# An antibody Fv against a Pseudomonas DUF3077 protein

The target is a DUF3077 domain-containing protein from an unclassified Pseudomonas.

Target sequence, possibly one domain of the protein: MNNDLPMKSTSSNIFNVRPGLSPEDALTNASELLASAVSMGYHGAFELVGAQRDKALGILQLVEMAQMLVDQTLEKQFPAA

Starting Fv, numbered sequentially along each chain (H: heavy, L: light, target residues unprefixed): VH: QVQLQQPGTDLVKPGASVKLSCKASGYDFTKLDFHWVKQRPGQGLEWIGNINGNNGNTNQNEKFKNKATLTVDKSSSTAYMHLSSLTSEDSAVYYCAIRYRRALYWGQGTTLTVSS VL: DIVMTQSQKFMSTSVGDRVSVTCKASQNVGIQLAWYQQKPGQSPKALIYSTSLRVSGVPDRFTGSGSGTDFTLTISDVQSEDLTEYFCEQSLVWPVTFGGGTKLEIK

Here is the predicted structure of the unmutated complex.
Amino acid sequence: MNNDLPMKSTSSNIFNVRPGLSPEDALTNASELLASAVSMGYHGAFELVGAQRDKALGILQLVEMAQMLVDQTLEKQFPAA
Amino acid sequence: QVQLQQPGTDLVKPGASVKLSCKASGYDFTKLDFHWVKQRPGQGLEWIGNINGNNGNTNQNEKFKNKATLTVDKSSSTAYMHLSSLTSEDSAVYYCAIRYRRALYWGQGTTLTVSS
Amino acid sequence: DIVMTQSQKFMSTSVGDRVSVTCKASQNVGIQLAWYQQKPGQSPKALIYSTSLRVSGVPDRFTGSGSGTDFTLTISDVQSEDLTEYFCEQSLVWPVTFGGGTKLEIK
């Protein structure tokens, strides 16, 4: 009786670097997602006042810092010009 | 390196329509976000709209909603802007540009002259 | 629409000087601010994006700073080829809007 074959995963697409997704494509997509989140977030934050607005703007500053890091990496490793 | 190729000039009569072209090369067209900008002396730069090179989705400045129509043709790697009911107010340099890494990278521009 | 104001249309400077071009937004645009150079008869060239990131190949003498509503492009050690026009762009909200431009001229 031979049930000792290696356990096979049938969920090979849970988290992976998808075939054909280059580092440049991944970072470019991340940059665009971050830019979209920043735009939507500022729109929402401007409808708030006082401490709630301050908190929202603080969060958006962190997202913008992440966007700058992604964009700087793209510029260094995959120069546009 | 993306290159954007626009015809240098176009001359049209008032009341006519024109279709300005912007041919992209050196990058996957379906990943490009095309912007159109009008520049007249003394009027500065005016953003007309943008169009996604993959799916043709647009955002458009309300000021140009009834003047400009944006399209793309993937098979020719070309973005187009159709301007209708031309008047002398439409005489300008029209740039196509791509938004890449949060900046615009501009073509050479087409000088449109609407002449009576 | 977000109005982008460059209050100085013309600025006089000399080669070797340090000059600062300002841009004010009518409302907070976060860091979504770019600077362009445009020489007569040419299309704009990107210099700075995301407020302070230089496009590859742009000289170190160009620096961007600011956030929110007040932004500055600083040119240190001005060169003769820098004596041209500069404008800002916000891209946080539609429609994208541009400053009116600032032309640097020889003193």
């Amino acid at each position: 009786m031979n049930n000792d074959l290696p356990m096979k995963s049938t969920s090979s697409n849970i988290f992976n670097v998808r075939p054909g997704l280059s580092p440049e494509d991944a970072l470019t997509n991340a940059s665009e997602l971050l830019a979209s989140a920043v735009s939507m977030g500022y729109h929402g934050a401007f409808e708030l006042v006082g401490a709630q607005r301050d908190k929202a703007l603080g969060i958006l500053q962190l997202v913008e810092m992440a966007q700058m890091l992604v964009d700087q990496t793209l510029e260094k490793q995959f120069p546009a010009a | 390196q993306v290159q954007l190729q626009q015809p240098g000039t176009d001359l049209v009569k008032p009341g006519a329509s024109v279709k300005l072209s912007c041919k992209a090369s050196g990058y996957d067209f379906t990943k490009l976000d095309f912007h159109w900008v009008k520049q007249r002396p003394g009027q500065g730069l005016e953003w007309i709209g943008n169009i996604n090179g993959n799916n043709g989705n647009t955002n458009q400045n309300e000021k140009f909603k009834n003047k400009a129509t944006l399209t793309v043709d993937k098979s020719s790697s070309t973005a187009y802007m159709h301007l209708s009911s031309l008047t002398s107010e439409d005489s300008a340099v029209y740039y196509c540009a791509i938004r890449y890494r949060r900046a615009l990278y501009w073509g050479q521009g087409t000088t449109l002259t609407v002449s009576s | 629409d977000i109005v982008m104001t460059q209050s100085q249309k013309f600025m006089s400077t000399s080669v070797g000087d340090r000059v600062s071009v300002t841009c004010k937004a009518s409302q907070n645009v976060g860091i979504q601010l770019a600077w362009y150079q445009q020489k007569p008869g040419q299309s704009p060239k990107a210099l700075i994006y995301s407020t302070s990131l230089r496009v590859s190949g742009v000289p170190d003498r160009f620096t961007g700073s600011g956030s929110g509503t007040d932004f500055t492009l600083t040119i240190s050690d001005v060169q003769s080829e820098d004596l041209t026009e500069y404008f800002c762009e916000q891209s946080l909200v539609w429609p994208v809007t541009f400053g009116g431009g600032t032309k640097l001229e020889i003193k």

All structures and binding outcomes here are computer predictions rather than measurements.

## CDR-L3 and CDR-H2

When introduced into the starting design, L:L92->F is predicted to impair binding severely. The CDR-L3 leucine rests against V38, S39 and Y42 on a target helix, with a backbone hydrogen bond to S39. With phenylalanine, the model finds no reliable placement for the antibody. A rigid ring may be too bulky for a site that suits a branched aliphatic side chain.

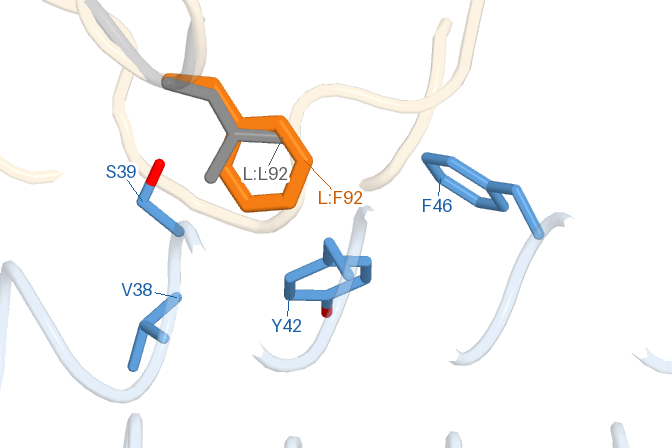
L:L92->F overlaid on the earlier pose near V38, S39, Y42 and F46, with the old side chain gray, the new one orange and target residues blue. These views use one predicted model apiece and draw its polar contacts as dashes; the text counts only contacts that most of the models share.

For predicted binding, H:N52->Q is inconsequential. Neither amide makes lasting contact with the target from this CDR-H2 position, so the extra length seems to reach nothing. The starting design remains the best design so far.

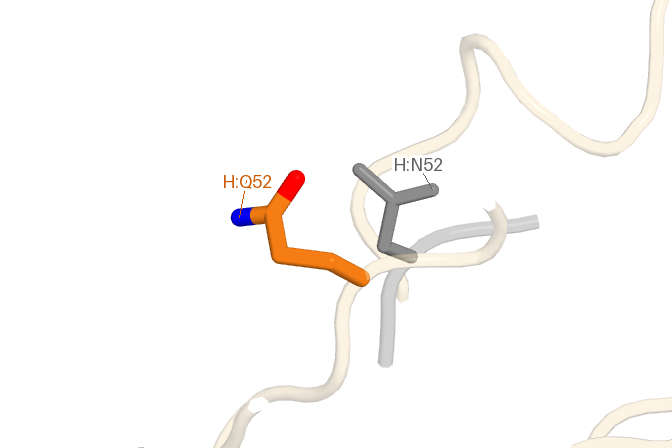
H:N52->Q, with no target residue near enough to draw.

## CDR-H3 and the light-chain contacts

Note on H:R101->H, H:R102->P and L:Y49->D together: predicted binding falls sharply. In CDR-H3, H:R101 forms a salt bridge with E24, lies against L74 and F78, and hydrogen bonds to their backbones. H:R102 pairs with E32 and touches A35, while the framework residue L:Y49 sits against D71 and hydrogen bonds to E75.

The variant has no dependable pose. Removing positive charge and adding negative charge probably suits this acidic surface poorly, though the trial cannot apportion blame among the mutations.

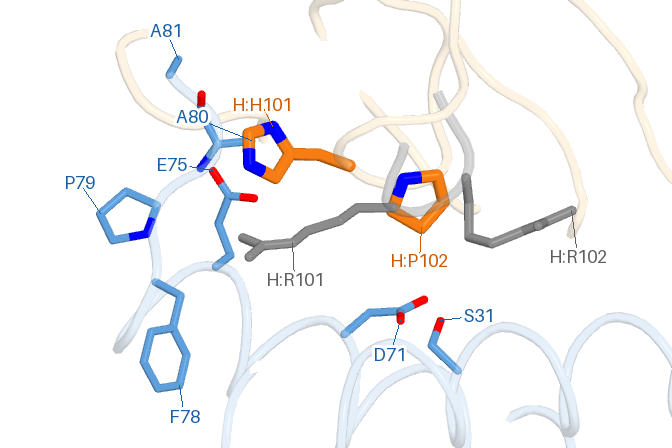
H:R101->H and H:R102->P overlaid on the earlier pose, with S31, D71, E75 and F78 among the target residues drawn.

In this binder, L:V29->I has essentially no predicted effect on binding. The CDR-L1 valine has no persistent target contact, and isoleucine only grazes E64. Nearby L:Q32 gains contact with V38 and a hydrogen bond to E64, but these bring no clear benefit, and the mutation is not kept.

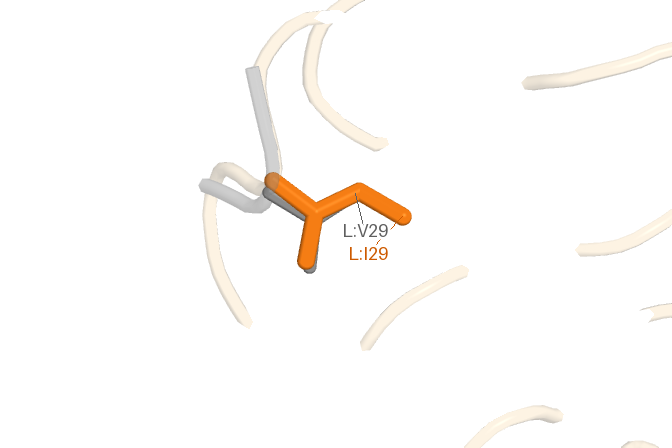
L:V29->I, with no target residue within drawing range.

For modelled binding, the combination of H:R101->W, H:R102->L and L:S56->L is very harmful. The arginines that pair with E24 and E32 become hydrophobic, as does the CDR-L2 serine whose backbone hydrogen bonds to E75. No convincing complex emerges. The lost charge pairs are a plausible cause, since nonpolar bulk cannot replace them, but no mutation is tested alone here.

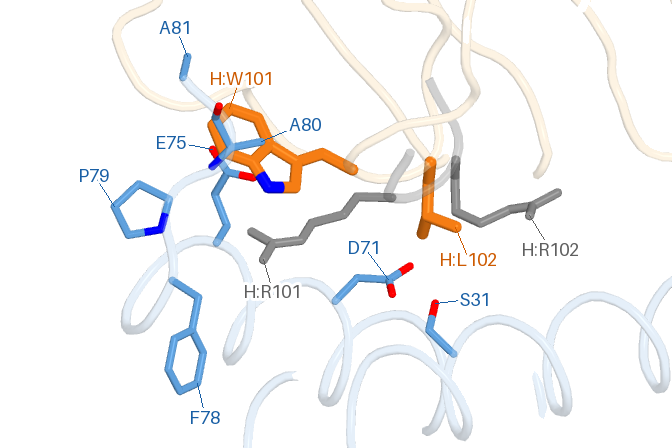
H:R101->W and H:R102->L overlaid on the earlier pose, with S31, D71, E75 and F78 among the target residues drawn.

Note on L:L92->Y: computed binding drops steeply. As with phenylalanine, replacing the leucine that fits against V38, S39 and Y42 leaves the pose uncertain. The two aromatics behave alike with or without a hydroxyl, which suggests that the ring's size or shape is the problem.

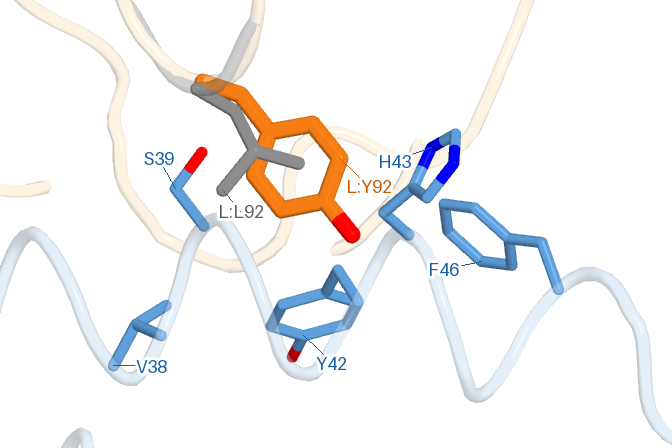
L:L92->Y overlaid on the earlier pose beside V38, S39, Y42, H43 and F46.

## The contacts at D25 and E75

Introduced into the starting design, H:K31->R leaves predicted binding about the same. The CDR-H1 lysine forms a salt bridge with D25, which arginine keeps while adding a hydrogen bond to N29. Either positive side chain appears to serve, and the lysine stays.

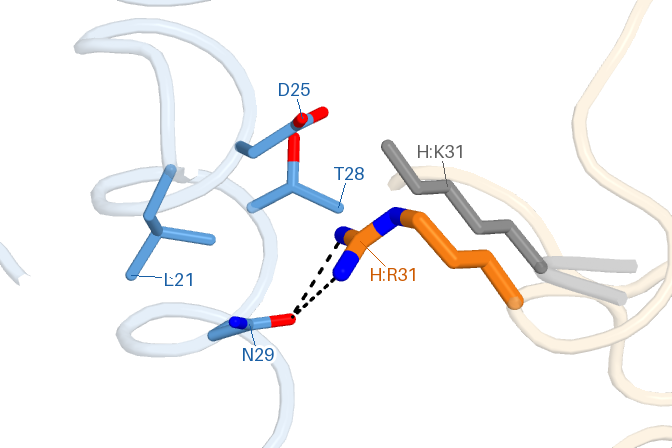
H:K31->R beside L21, D25, T28 and N29.

For expected binding, L:S56->F makes little difference. The hydrogen bond to E75 survives, as it comes from the binder's backbone, and the ring adds contact with P79 and A81. These lie in the target's C-terminal loop, which may be too mobile to reward that packing. The starting design is still the best design so far.

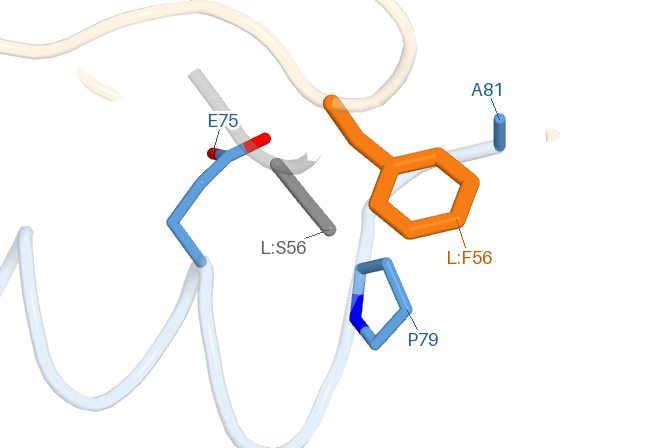
L:S56->F beside E75, P79 and A81.

## The light chain against the target helices

Note on H:G53->A, L:V29->I and L:S50->V together: predicted binding goes up. H:53 in CDR-H2 stays clear of the target before and after. L:I29 again grazes E64, and L:Q32 again picks up V38 and E64. In CDR-L2, L:S50 lightly brushes M68 and D71, and valine extends that faint contact to Q67. Meanwhile, H:R102 loses its salt bridge with E32.

These contacts do not readily explain the gain. L:V29->I was neutral alone, which points toward the other mutations or the combination without singling out any of them. All three are carried forward in the new best design so far.

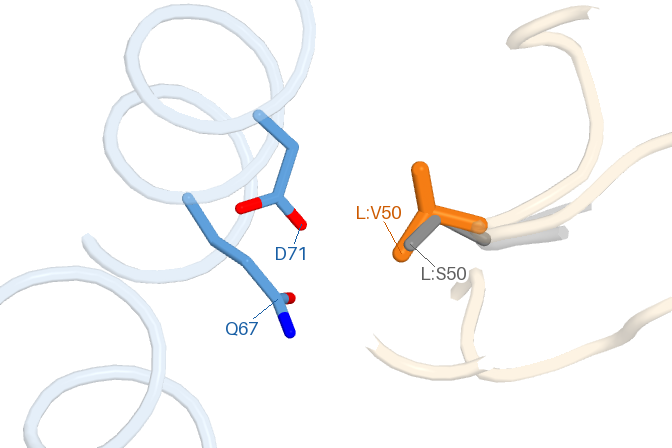
L:S50->V beside Q67 and D71.

When added to this binder, L:V93->M is predicted to improve binding. The CDR-L3 valine makes no sustained contact, whereas methionine lies against Y42, H43 and F46. Its longer, flexible, sulfur-containing side chain suits aromatic rings and probably covers a patch that valine cannot reach. This mutation joins the best design so far.

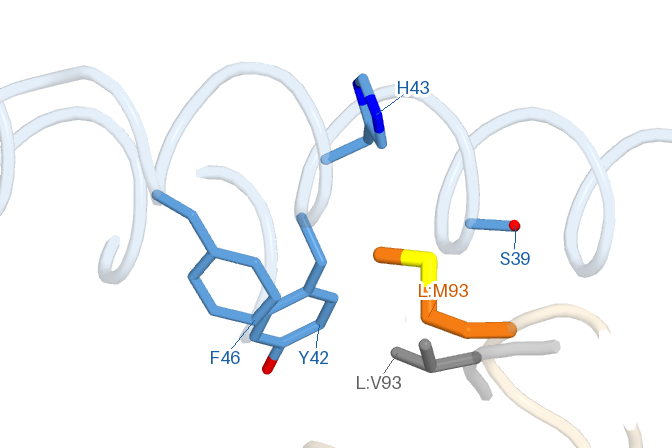
L:V93->M beside S39, Y42, H43 and F46.

For computed binding, the combination of L:Y49->P, L:S52->T and L:L92->Y is strongly harmful. Beforehand, L:Y49 lies against D71 and E75 and hydrogen bonds to E75, L:S52 in CDR-L2 skims M68, and L:L92 holds its place against V38, S39 and Y42. Afterward, the model cannot settle on a pose.

L:L92->Y alone did comparable damage to the starting design, so it may be sufficient here. Proline also removes the L:Y49 ring and could distort the backbone, but neither its effect nor the threonine's is isolated.

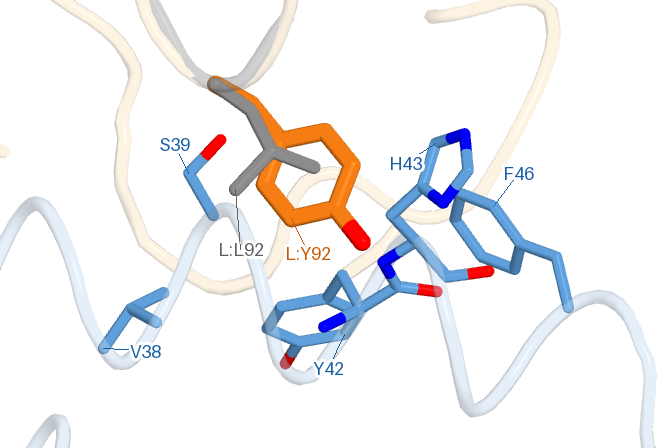
L:L92->Y overlaid on the earlier pose, with V38, S39, Y42, H43 and F46 drawn.

Note on L:Y49->R: modelled binding goes down. Arginine forms salt bridges with D71 and E75 and hydrogen bonds to the D71 backbone, but gives up the tyrosine's packing against both residues. The ring's fit may be worth more than those charge pairs, so an acidic neighbour is not reason enough to install arginine. The tyrosine stays.

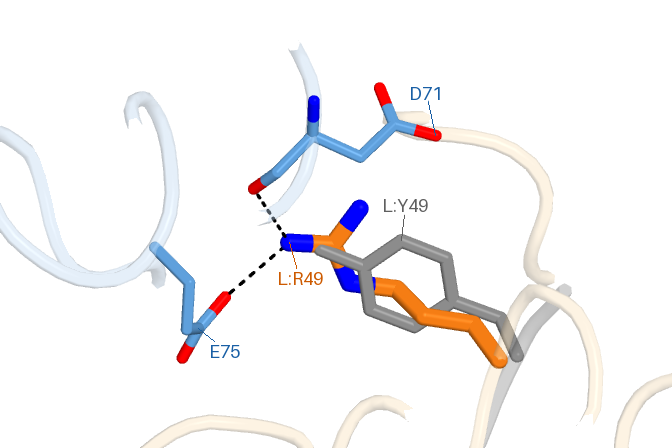
L:Y49->R beside D71 and E75, with the old binder overlaid on the new pose.

## CDR-H3, CDR-H2 and CDR-L2

When introduced into the best design so far, H:A103->R is predicted to improve binding greatly. The CDR-H3 alanine has no regular contact with the target, while arginine reaches E75 for a salt bridge and hydrogen bonds to the A80 backbone.

Contacts around it shift too. H:Y105 gains a hydrogen bond to the A80 backbone, and both it and L:V55 settle against A81. H:Y100 loses its hydrogen bond to E24 and its contact with A80, and H:R101 gives up its packing against F78. Unlike at L:49, the arginine adds a charge pair without replacing a contacting side chain, and it may help hold the target's tail in place. The mutation is kept.

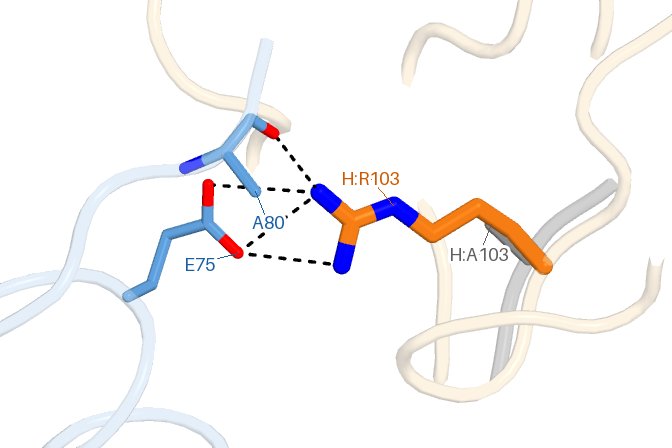
H:A103->R beside E75 and A80.

For predicted binding, H:R102->D is very damaging. In the best design so far, this arginine once more pairs with E32 and touches A35. Aspartate finds hydrogen bonds to S31 and Q67, but forfeits the salt bridge and puts a negative charge near D71. Lost attraction and new repulsion likely both contribute, in keeping with the earlier combinations that removed this arginine.

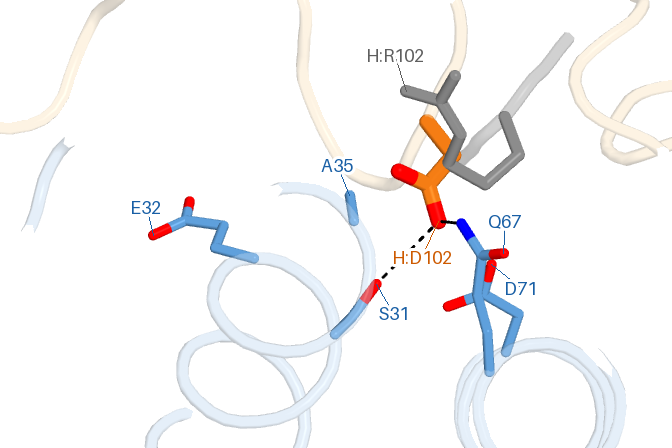
H:R102->D among S31, E32, A35, Q67 and D71.

Note on H:N54->G, H:T58->I and L:R54->K together: expected binding stays about level. Both CDR-H2 positions lack stable target contacts before and after. At L:54 in CDR-L2, lysine keeps the arginine's charge and its glancing contact with E75. The interface apparently changes little, and none of these mutations is kept.

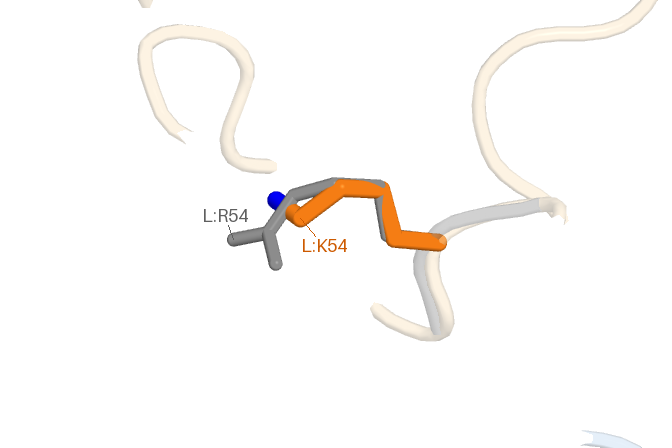
L:R54->K, with no target residue close enough to show.

## The interface as a whole

The best design overall carries H:G53->A, H:A103->R, L:V29->I, L:S50->V and L:V93->M. It is predicted to bind far better than the starting design, with a confidently modelled interface.

Its sequence: VH: QVQLQQPGTDLVKPGASVKLSCKASGYDFTKLDFHWVKQRPGQGLEWIGNINANNGNTNQNEKFKNKATLTVDKSSSTAYMHLSSLTSEDSAVYYCAIRYRRRLYWGQGTTLTVSS VL: DIVMTQSQKFMSTSVGDRVSVTCKASQNIGIQLAWYQQKPGQSPKALIYVTSLRVSGVPDRFTGSGSGTDFTLTISDVQSEDLTEYFCEQSLMWPVTFGGGTKLEIK

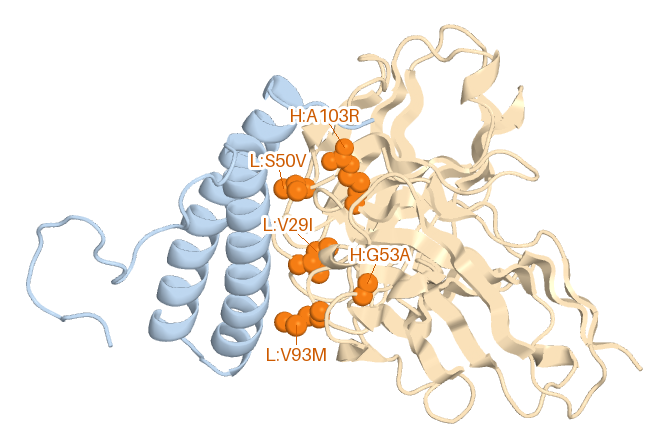
The whole final complex, with the target pale blue, the binder pale orange and side chains that differ from the start as orange spheres.

The predictions favor positive charge in CDR-H3, with H:R101 facing E24, H:R102 facing E32 and H:R103 facing E75. Single mutations support H:102 and H:103, while the case for H:R101 rests on its contacts and on combined changes. Hydrogen bonds from H:R101, H:R103 and H:Y105 also engage the target backbone at L74, F78 and A80.

On the light chain, they favor nonpolar side chains of the right shape: leucine at L:92 against V38 and Y42, and methionine at L:93 against Y42, H43 and F46. Tyrosine is preferred at L:49, across D71 and E75. Supporting contacts come from L:N28 at F46, L:I31 and L:Q32 around E64 and Q67, L:L53 along M68, D71 and Q72, and L:V55 and L:S56 near the tail.

The predictions argue against phenylalanine or tyrosine at L:92, negative charge at H:102, and trading the L:49 ring for arginine. They show little return from the changes tried at H:31, H:52 and L:56. The clearest modelled gains come from lengthening a small, non-contacting side chain beside an existing contact, with chemistry that matches the target surface it can then reach.